Client: The target is the polymerase nucleotidyl transferase domain-containing protein from Rhodospirillales.

Target sequence: MKTVQDILPPDQAAQVVAYKAAVERELPGRVARVVLFGSRARGDATEDSDYDLAVYVRDMGDRLAVGETLSDAAYEYVLRGVFIRAIPFPASELEQEPHSELAENIAHDGVVVQ

Starting minibinder: MELEEFVEEQIEKYVEETGNEDIVEFVADNVKARFEEHGPSEEIFRRNLKTELSQYATIIEEMNR

Backbone model:
Amino acid sequence: MKTVQDILPPDQAAQVVAYKAAVERELPGRVARVVLFGSRARGDATEDSDYDLAVYVRDMGDRLAVGETLSDAAYEYVLRGVFIRAIPFPASELEQEPHSELAENIAHDGVVVQ
Amino acid sequence: MELEEFVEEQIEKYVEETGNEDIVEFVADNVKARFEEHGPSEEIFRRNLKTELSQYATIIEEMNR
Repeated sequence: MKTVQDILPPDQAAQVVAYKAAVERELPGRVARVVLFGSRARGDATEDSDYDLAVYVRDMGDRLAVGETLSDAAYEYVLRGVFIRAIPFPASELEQEPHSELAENIAHDGVVVQ
Repeated sequence: MELEEFVEEQIEKYVEETGNEDIVEFVADNVKARFEEHGPSEEIFRRNLKTELSQYATIIEEMNR
């Protein structure tokens, strides 16, 4: 299984792993998986590219509120110039065929954050 | 482009994309409040505004599919 350590420079991988840990602290027991997608996962990113993350969440509830939690957790990284675009998905979608173009892209390009 | 004009341009773009003026304006106001209170550079603010609006636009679009 390919992980972010396999495709990102060590310092960038460490930032993404640290972000995942921060999200896990804010959503205890609710994070099923974090998947890097987009240009950084494909290897065609520029230095200004976002880190696109799919965060698979158990017991989603209010999806916009979860999105706000993900954005709040990212702010420490923003202050250091690390721009994280984190999209919450219901964890049940890990067991389903992709239902949108975005979900298809994540399935095709995605790299697991450990 | 001046900061206020940039912010309005971003709001207009994502309101057109999502059809949800209230959420887009709320997000933009929150990003601006953080900038004014805790001040990263204007460059980081502009960049983060694009990231956060794109994030919420994507969430809204996924909710509507």

Consultant: All structures and effects described here come from computation, not from experimental measurement.

Client: The first trial is Arg65Gly in the binder. What happens?

Consultant: Arg65, at the binder's tip, only grazes the target's His99 and Ser100. Predicted affinity is essentially unchanged, so the starting design remains the current lead. Glycine makes no lasting contact, which suggests that the arginine contributes little.

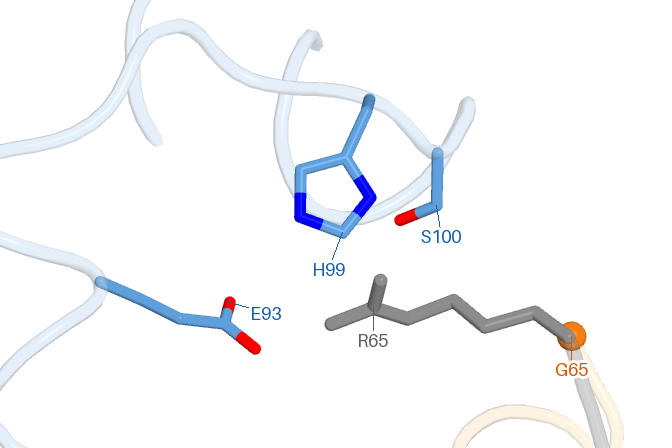
Arg65Gly near target Glu93, His99 and Ser100, with the old side chain gray, the new residue orange and target residues blue. These views use one predicted model apiece and draw its polar contacts as dashes; only those that persist from model to model count as bonds in the text.

Client: What about Glu52Asp, in helix 3?

Consultant: Glu52 hydrogen-bonds to target Ser71. Shortening it is expected to reduce affinity. Aspartate keeps that bond, but binder Tyr56 loses its bond to the target's Glu68 backbone, and contacts around binder Pro40 and Ile44 rearrange. Reaching Ser71 with a shorter side chain may pull the helix out of position.

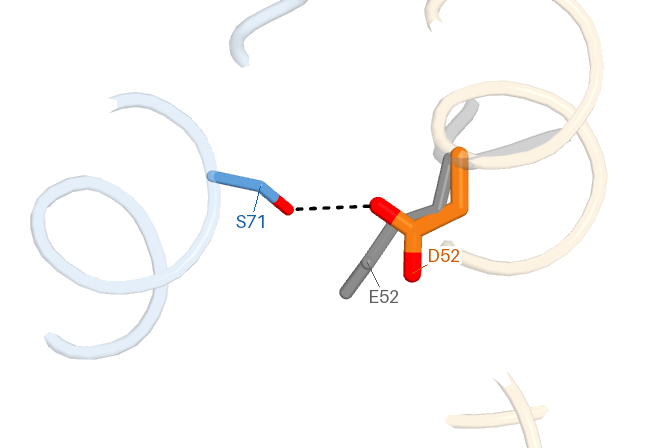
Glu52Asp beside target Ser71.

Client: And Tyr56Trp, a turn further along?

Consultant: Tyr56 rests against target Leu64 and Glu68 and hydrogen-bonds to the latter's backbone. Predicted affinity is lower with tryptophan. It touches both residues and Gly67, but the backbone bond goes, binder Glu52 releases target Ser71, and binder Ile59 leaves target Arg63 and Leu64. The larger ring probably displaces its neighbors.

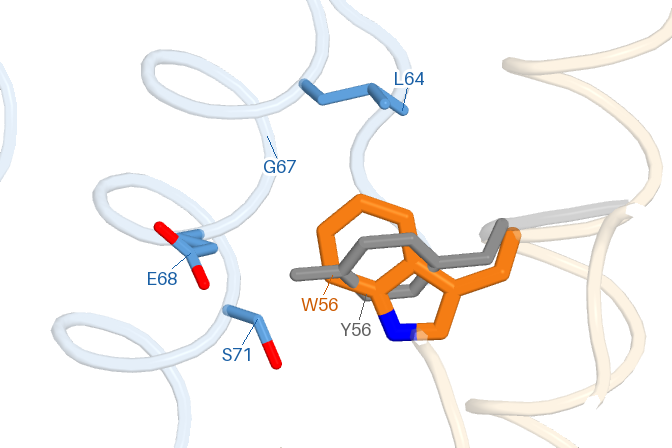
Tyr56Trp with target Leu64, Gly67, Glu68 and Ser71.

Client: How does Ile59Val fare?

Consultant: Ile59, also in helix 3, nestles against target Arg63, Leu64 and Pro88. The replacement leaves predicted affinity about level and is not kept. Valine reaches the same residues, so the extra carbon of isoleucine seems dispensable.

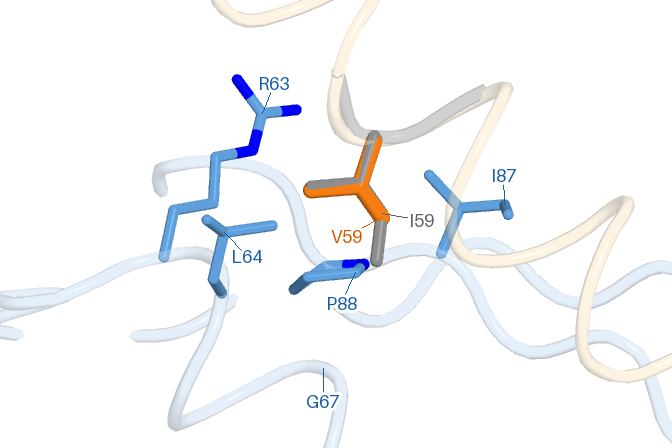
Ile59Val among target Arg63, Leu64, Gly67, Ile87 and Pro88.

Client: What does Ile44Val do?

Consultant: Ile44, early in helix 3, lies on the target's hydrophobic Val78 and Phe83. No appreciable change in affinity is expected, and isoleucine stays. Valine gives up Val78 but holds Phe83, apparently covering enough of this patch.

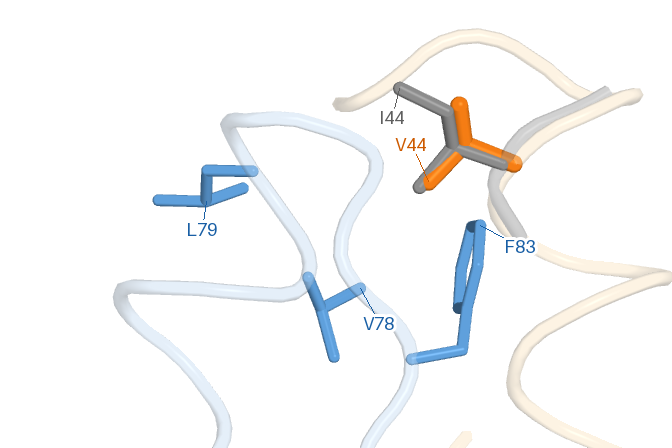
Ile44Val near target Val78, Leu79 and Phe83.

Client: What comes of Gln55Tyr?

Consultant: From the middle of helix 3, Gln55 hydrogen-bonds to the target backbone at Gly67 and Ala86 and lies along the strand from Arg85 to Ile87. Predicted affinity holds steady, so glutamine remains. Tyrosine preserves both bonds and leans on Gly67 in place of Arg85, while binder Asn48 and Thr51 lose some contacts. The preserved backbone bonds may explain why such a different side chain is tolerated.

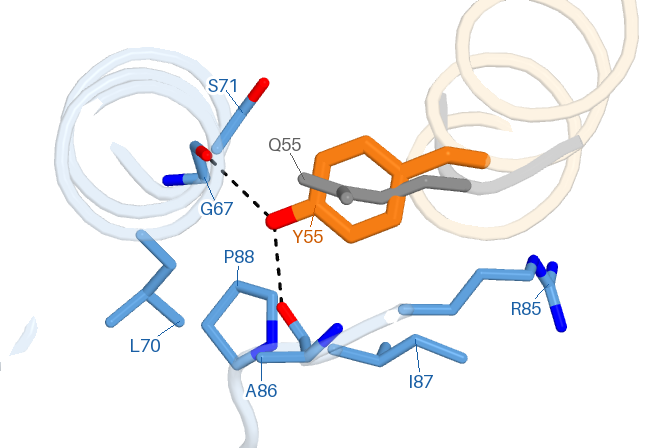
Gln55Tyr with target Gly67, Arg85, Ala86, Ile87 and their neighbors.

Client: And Ile23Glu, in helix 2?

Consultant: Ile23 just brushes target Leu64. Here predicted affinity is lower. Glutamate makes firmer contact with Leu64, but binder Ile44 loses target Phe83 and binder Tyr56 loses its backbone bond. Placing a charge against leucine probably costs hydration without supplying a polar partner.

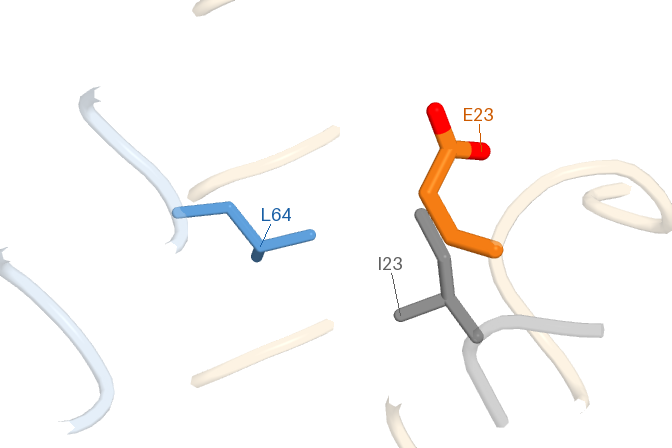
Ile23Glu beside target Leu64.

Client: What is the effect of Arg34Lys?

Consultant: Arg34, in helix 2, forms a salt bridge with target Asp72 and leans on Tyr75. Lysine is expected to enhance affinity, and this design becomes the current lead. Both interactions persist, and the distant binder Arg65 settles against target His99. The slimmer charged group may fit more easily, though the contacts do not really explain the gain.

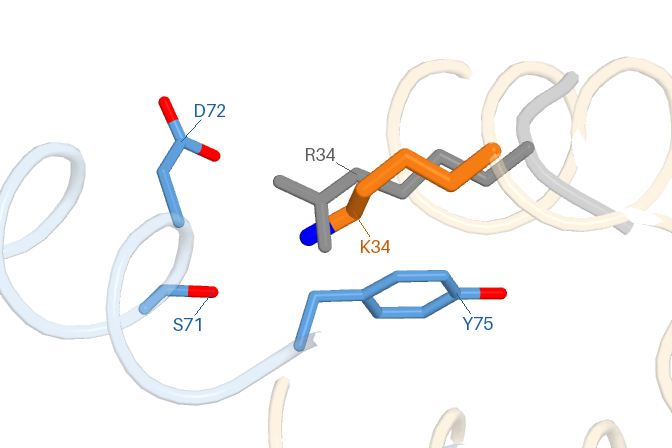
Arg34Lys with target Ser71, Asp72 and Tyr75.

Client: With Lys34 in place, what does Asn48Asp do?

Consultant: The binder's Asn48, in helix 3, sits against target Val78 and Phe83. Predicted affinity is lower than for the current lead. Aspartate retains only Val78, and new contacts elsewhere do not compensate. Since the two side chains are similar in size, the likely problem is a negative charge on a hydrophobic surface.

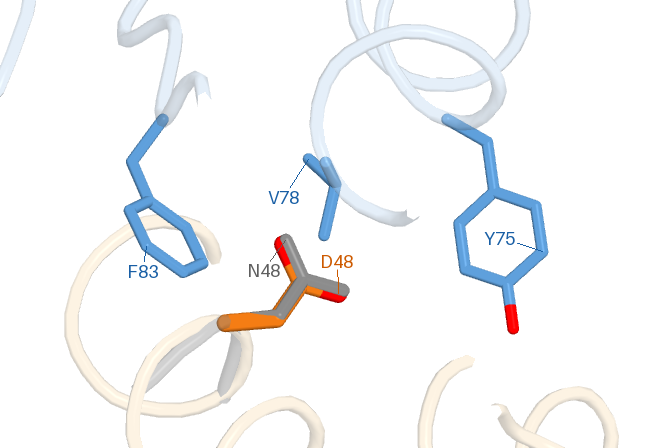
Asn48Asp near target Tyr75, Val78 and Phe83.

Client: And Asn48Trp at the same position?

Consultant: This again replaces the asparagine touching target Val78 and Phe83, and it is expected to reduce affinity greatly. Tryptophan meets Tyr75 and Val78 but misses Phe83. Binder Ile44 also loses Phe83, and binder Tyr56 parts from target Glu68. Although the patch is hydrophobic, it seems to lack room for so large a ring.

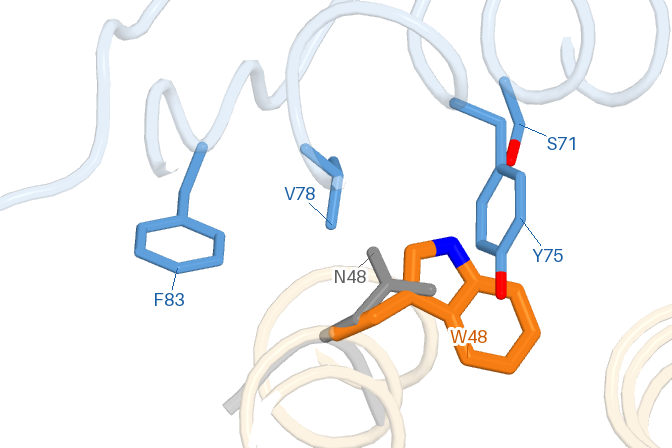
Asn48Trp with target Ser71, Tyr75, Val78 and Phe83.

Client: How about Glu62Tyr?

Consultant: Glu62, late in helix 3, hydrogen-bonds to target Ser100 and touches Leu102. Predicted affinity is far lower. Tyrosine abandons both, lying against target Arg63 and Phe89 and bonding to Glu93, while binder Ile44 and Tyr56 lose contacts. Added bulk, or the loss of an acid near the target's Arg63, may outweigh the new interactions.

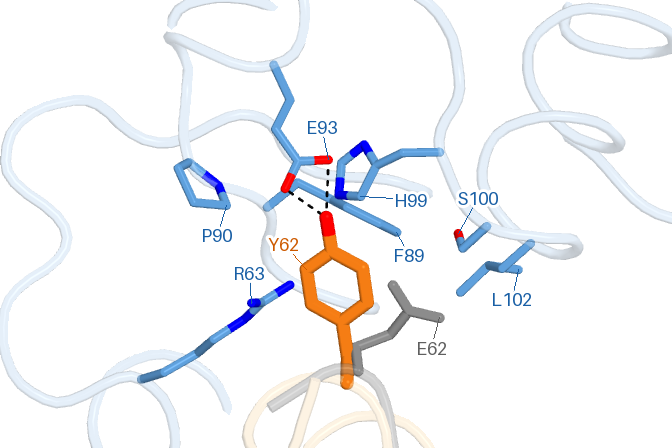
Glu62Tyr with target Arg63, Phe89, Glu93, Ser100, Leu102 and nearby residues.

Client: What does Glu62Phe give?

Consultant: The comparison is again with glutamate on target Ser100 and Leu102. Phenylalanine is expected to reduce affinity, though less severely than tyrosine. It contacts target Arg63, Phe89 and Leu102, but binder Pro40 leaves target Leu79 and binder Tyr56 leaves target Glu68. Both results suggest that a neutral ring here gains local contact at a cost to the wider interface.

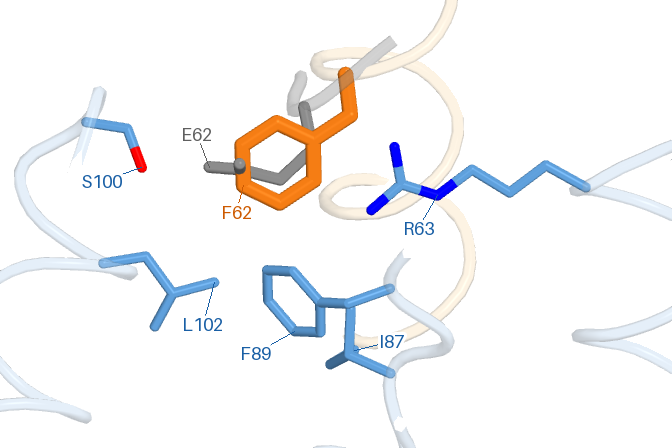
Glu62Phe among target Arg63, Ile87, Phe89, Ser100 and Leu102.

Client: What happens with Tyr56Phe?

Consultant: Tyr56 still lies against target Leu64 and Glu68, bonded to the Glu68 backbone. Predicted affinity is higher, so Phe56 joins Lys34 in the current lead. The bond disappears, but the ring now touches target Leu64, Gly67, Glu68 and Ser71. Binder Lys34 gains a hydrogen bond to Ser71, and binder Ile23 meets Leu64 as Ile59 leaves it. Without the hydroxyl, the ring probably sits more snugly on the target helix, where tryptophan seems too large.

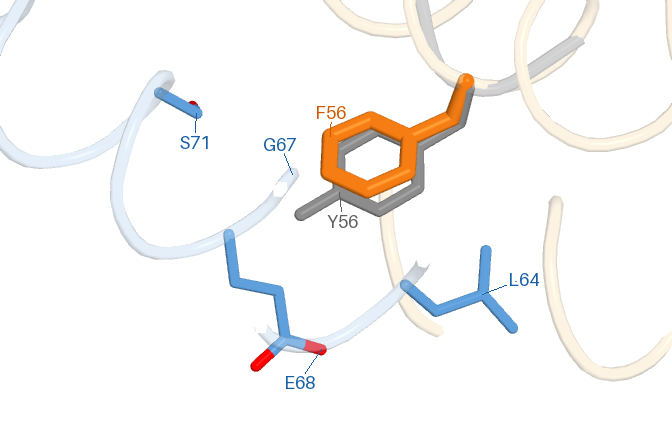
Tyr56Phe with target Leu64, Gly67, Glu68 and Ser71.

Client: And His38Tyr, in helix 2?

Consultant: His38 rests on target Tyr75. This replacement is expected to reduce affinity sharply. Tyrosine keeps that contact, while binder Ile23 and Pro40 lose target Leu64 and Leu79, respectively, and binder Phe26 and Lys34 gain contacts. The bigger ring may shift helix 2, but these mixed changes hardly account for so large a drop.

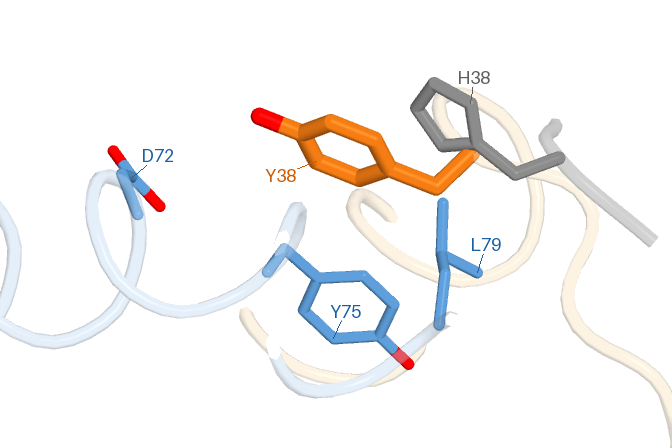
His38Tyr near target Asp72, Tyr75 and Leu79.

Client: How does Ser54Asn turn out?

Consultant: Ser54, in helix 3, hydrogen-bonds to target Arg85. With asparagine, predicted affinity is much lower. The bond is gone, leaving only a glancing contact, and binder Ile44 slips from target Phe83 to Leu79. Binder Thr51 and Thr58 also engage Arg85, so a small hydroxyl-bearing residue probably suits this close arrangement better than a longer amide.

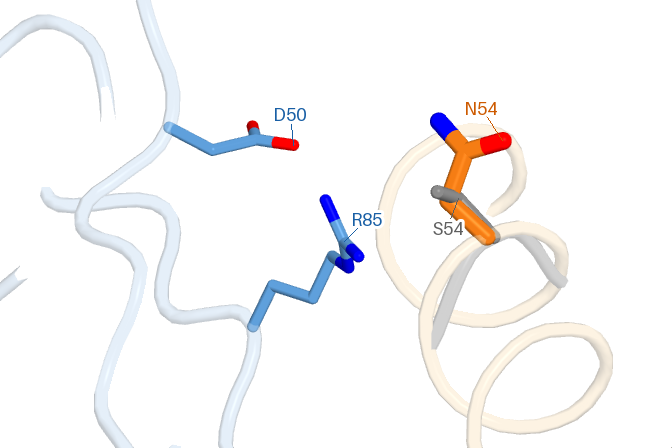
Ser54Asn beside target Asp50 and Arg85.

Client: What about Glu62Asp?

Consultant: Glu62 still bonds to target Ser100 and touches Leu102. Predicted affinity is about the same, and the current lead stands. Aspartate trades those contacts for a salt bridge with target Arg63, though it also approaches the like-charged Glu93. These effects may cancel. Taken with the aromatic replacements, this suggests that a modestly sized acid matters more than its exact partner.

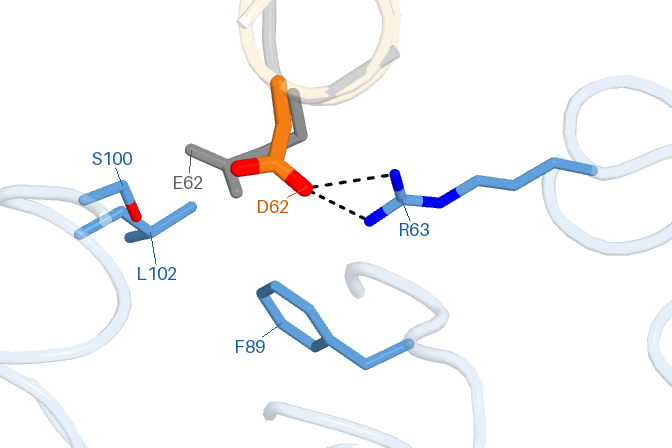
Glu62Asp with target Arg63, Phe89, Ser100 and Leu102.

Client: And Arg65Lys?

Consultant: In the current lead, Arg65 scarcely reaches target Ser100. Lysine is expected to leave affinity much as it is, so it is not adopted. It rests more firmly on Ser100, but as with glycine, the identity of this terminal residue appears to matter little.

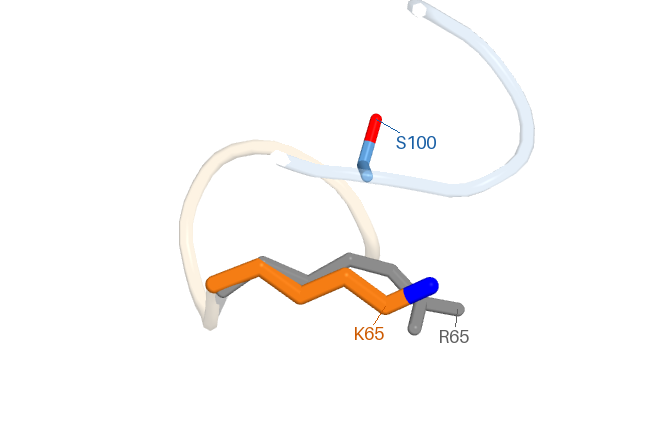
Arg65Lys beside target Ser100.

Client: Which design is best overall?

Consultant: The one carrying Arg34Lys + Tyr56Phe. Its predicted affinity is far higher than that of the starting design, and its interface is modelled with confidence.

Final sequence: MELEEFVEEQIEKYVEETGNEDIVEFVADNVKAKFEEHGPSEEIFRRNLKTELSQFATIIEEMNR

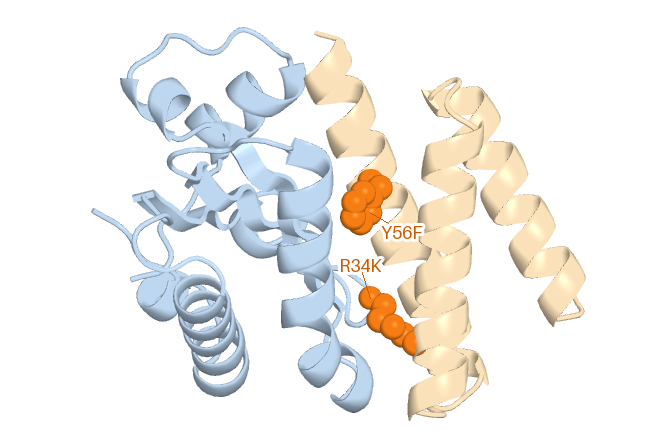
The final complex, with the target pale blue, the binder pale orange and the Arg34Lys + Tyr56Phe side chains as orange spheres.

Client: So what does this target want from a binder?

Consultant: The predictions favor an interface carried mainly by binder helix 3. Phenylalanine at 56 suits the target helix from Leu64 to Ser71. Branched hydrophobic residues at 44 and 59, either isoleucine or valine, cover the patches around target Phe83 and Pro88, with a compact, neutral asparagine at 48.

Among the binder's polar positions, they favor serine at 54 for target Arg85, glutamate at 52 for Ser71, a side chain at 55 that bonds to the target backbone, and an acid at 62. Binder Arg47, Thr51 and Thr58 engage the target's Asp50 and Arg85 region, though no trial varies them. On helix 2, lysine at 34 is preferred for target Asp72 and Tyr75, with histidine alongside at 38. Position 65 appears permissive.

The predictions argue against tryptophan at 48 or 56, tyrosine at 38, aromatic rings at 62, acids facing hydrophobic surface at 23 or 48, and shortening 52 or lengthening 54. At this site they favor small refinements of fit over added bulk.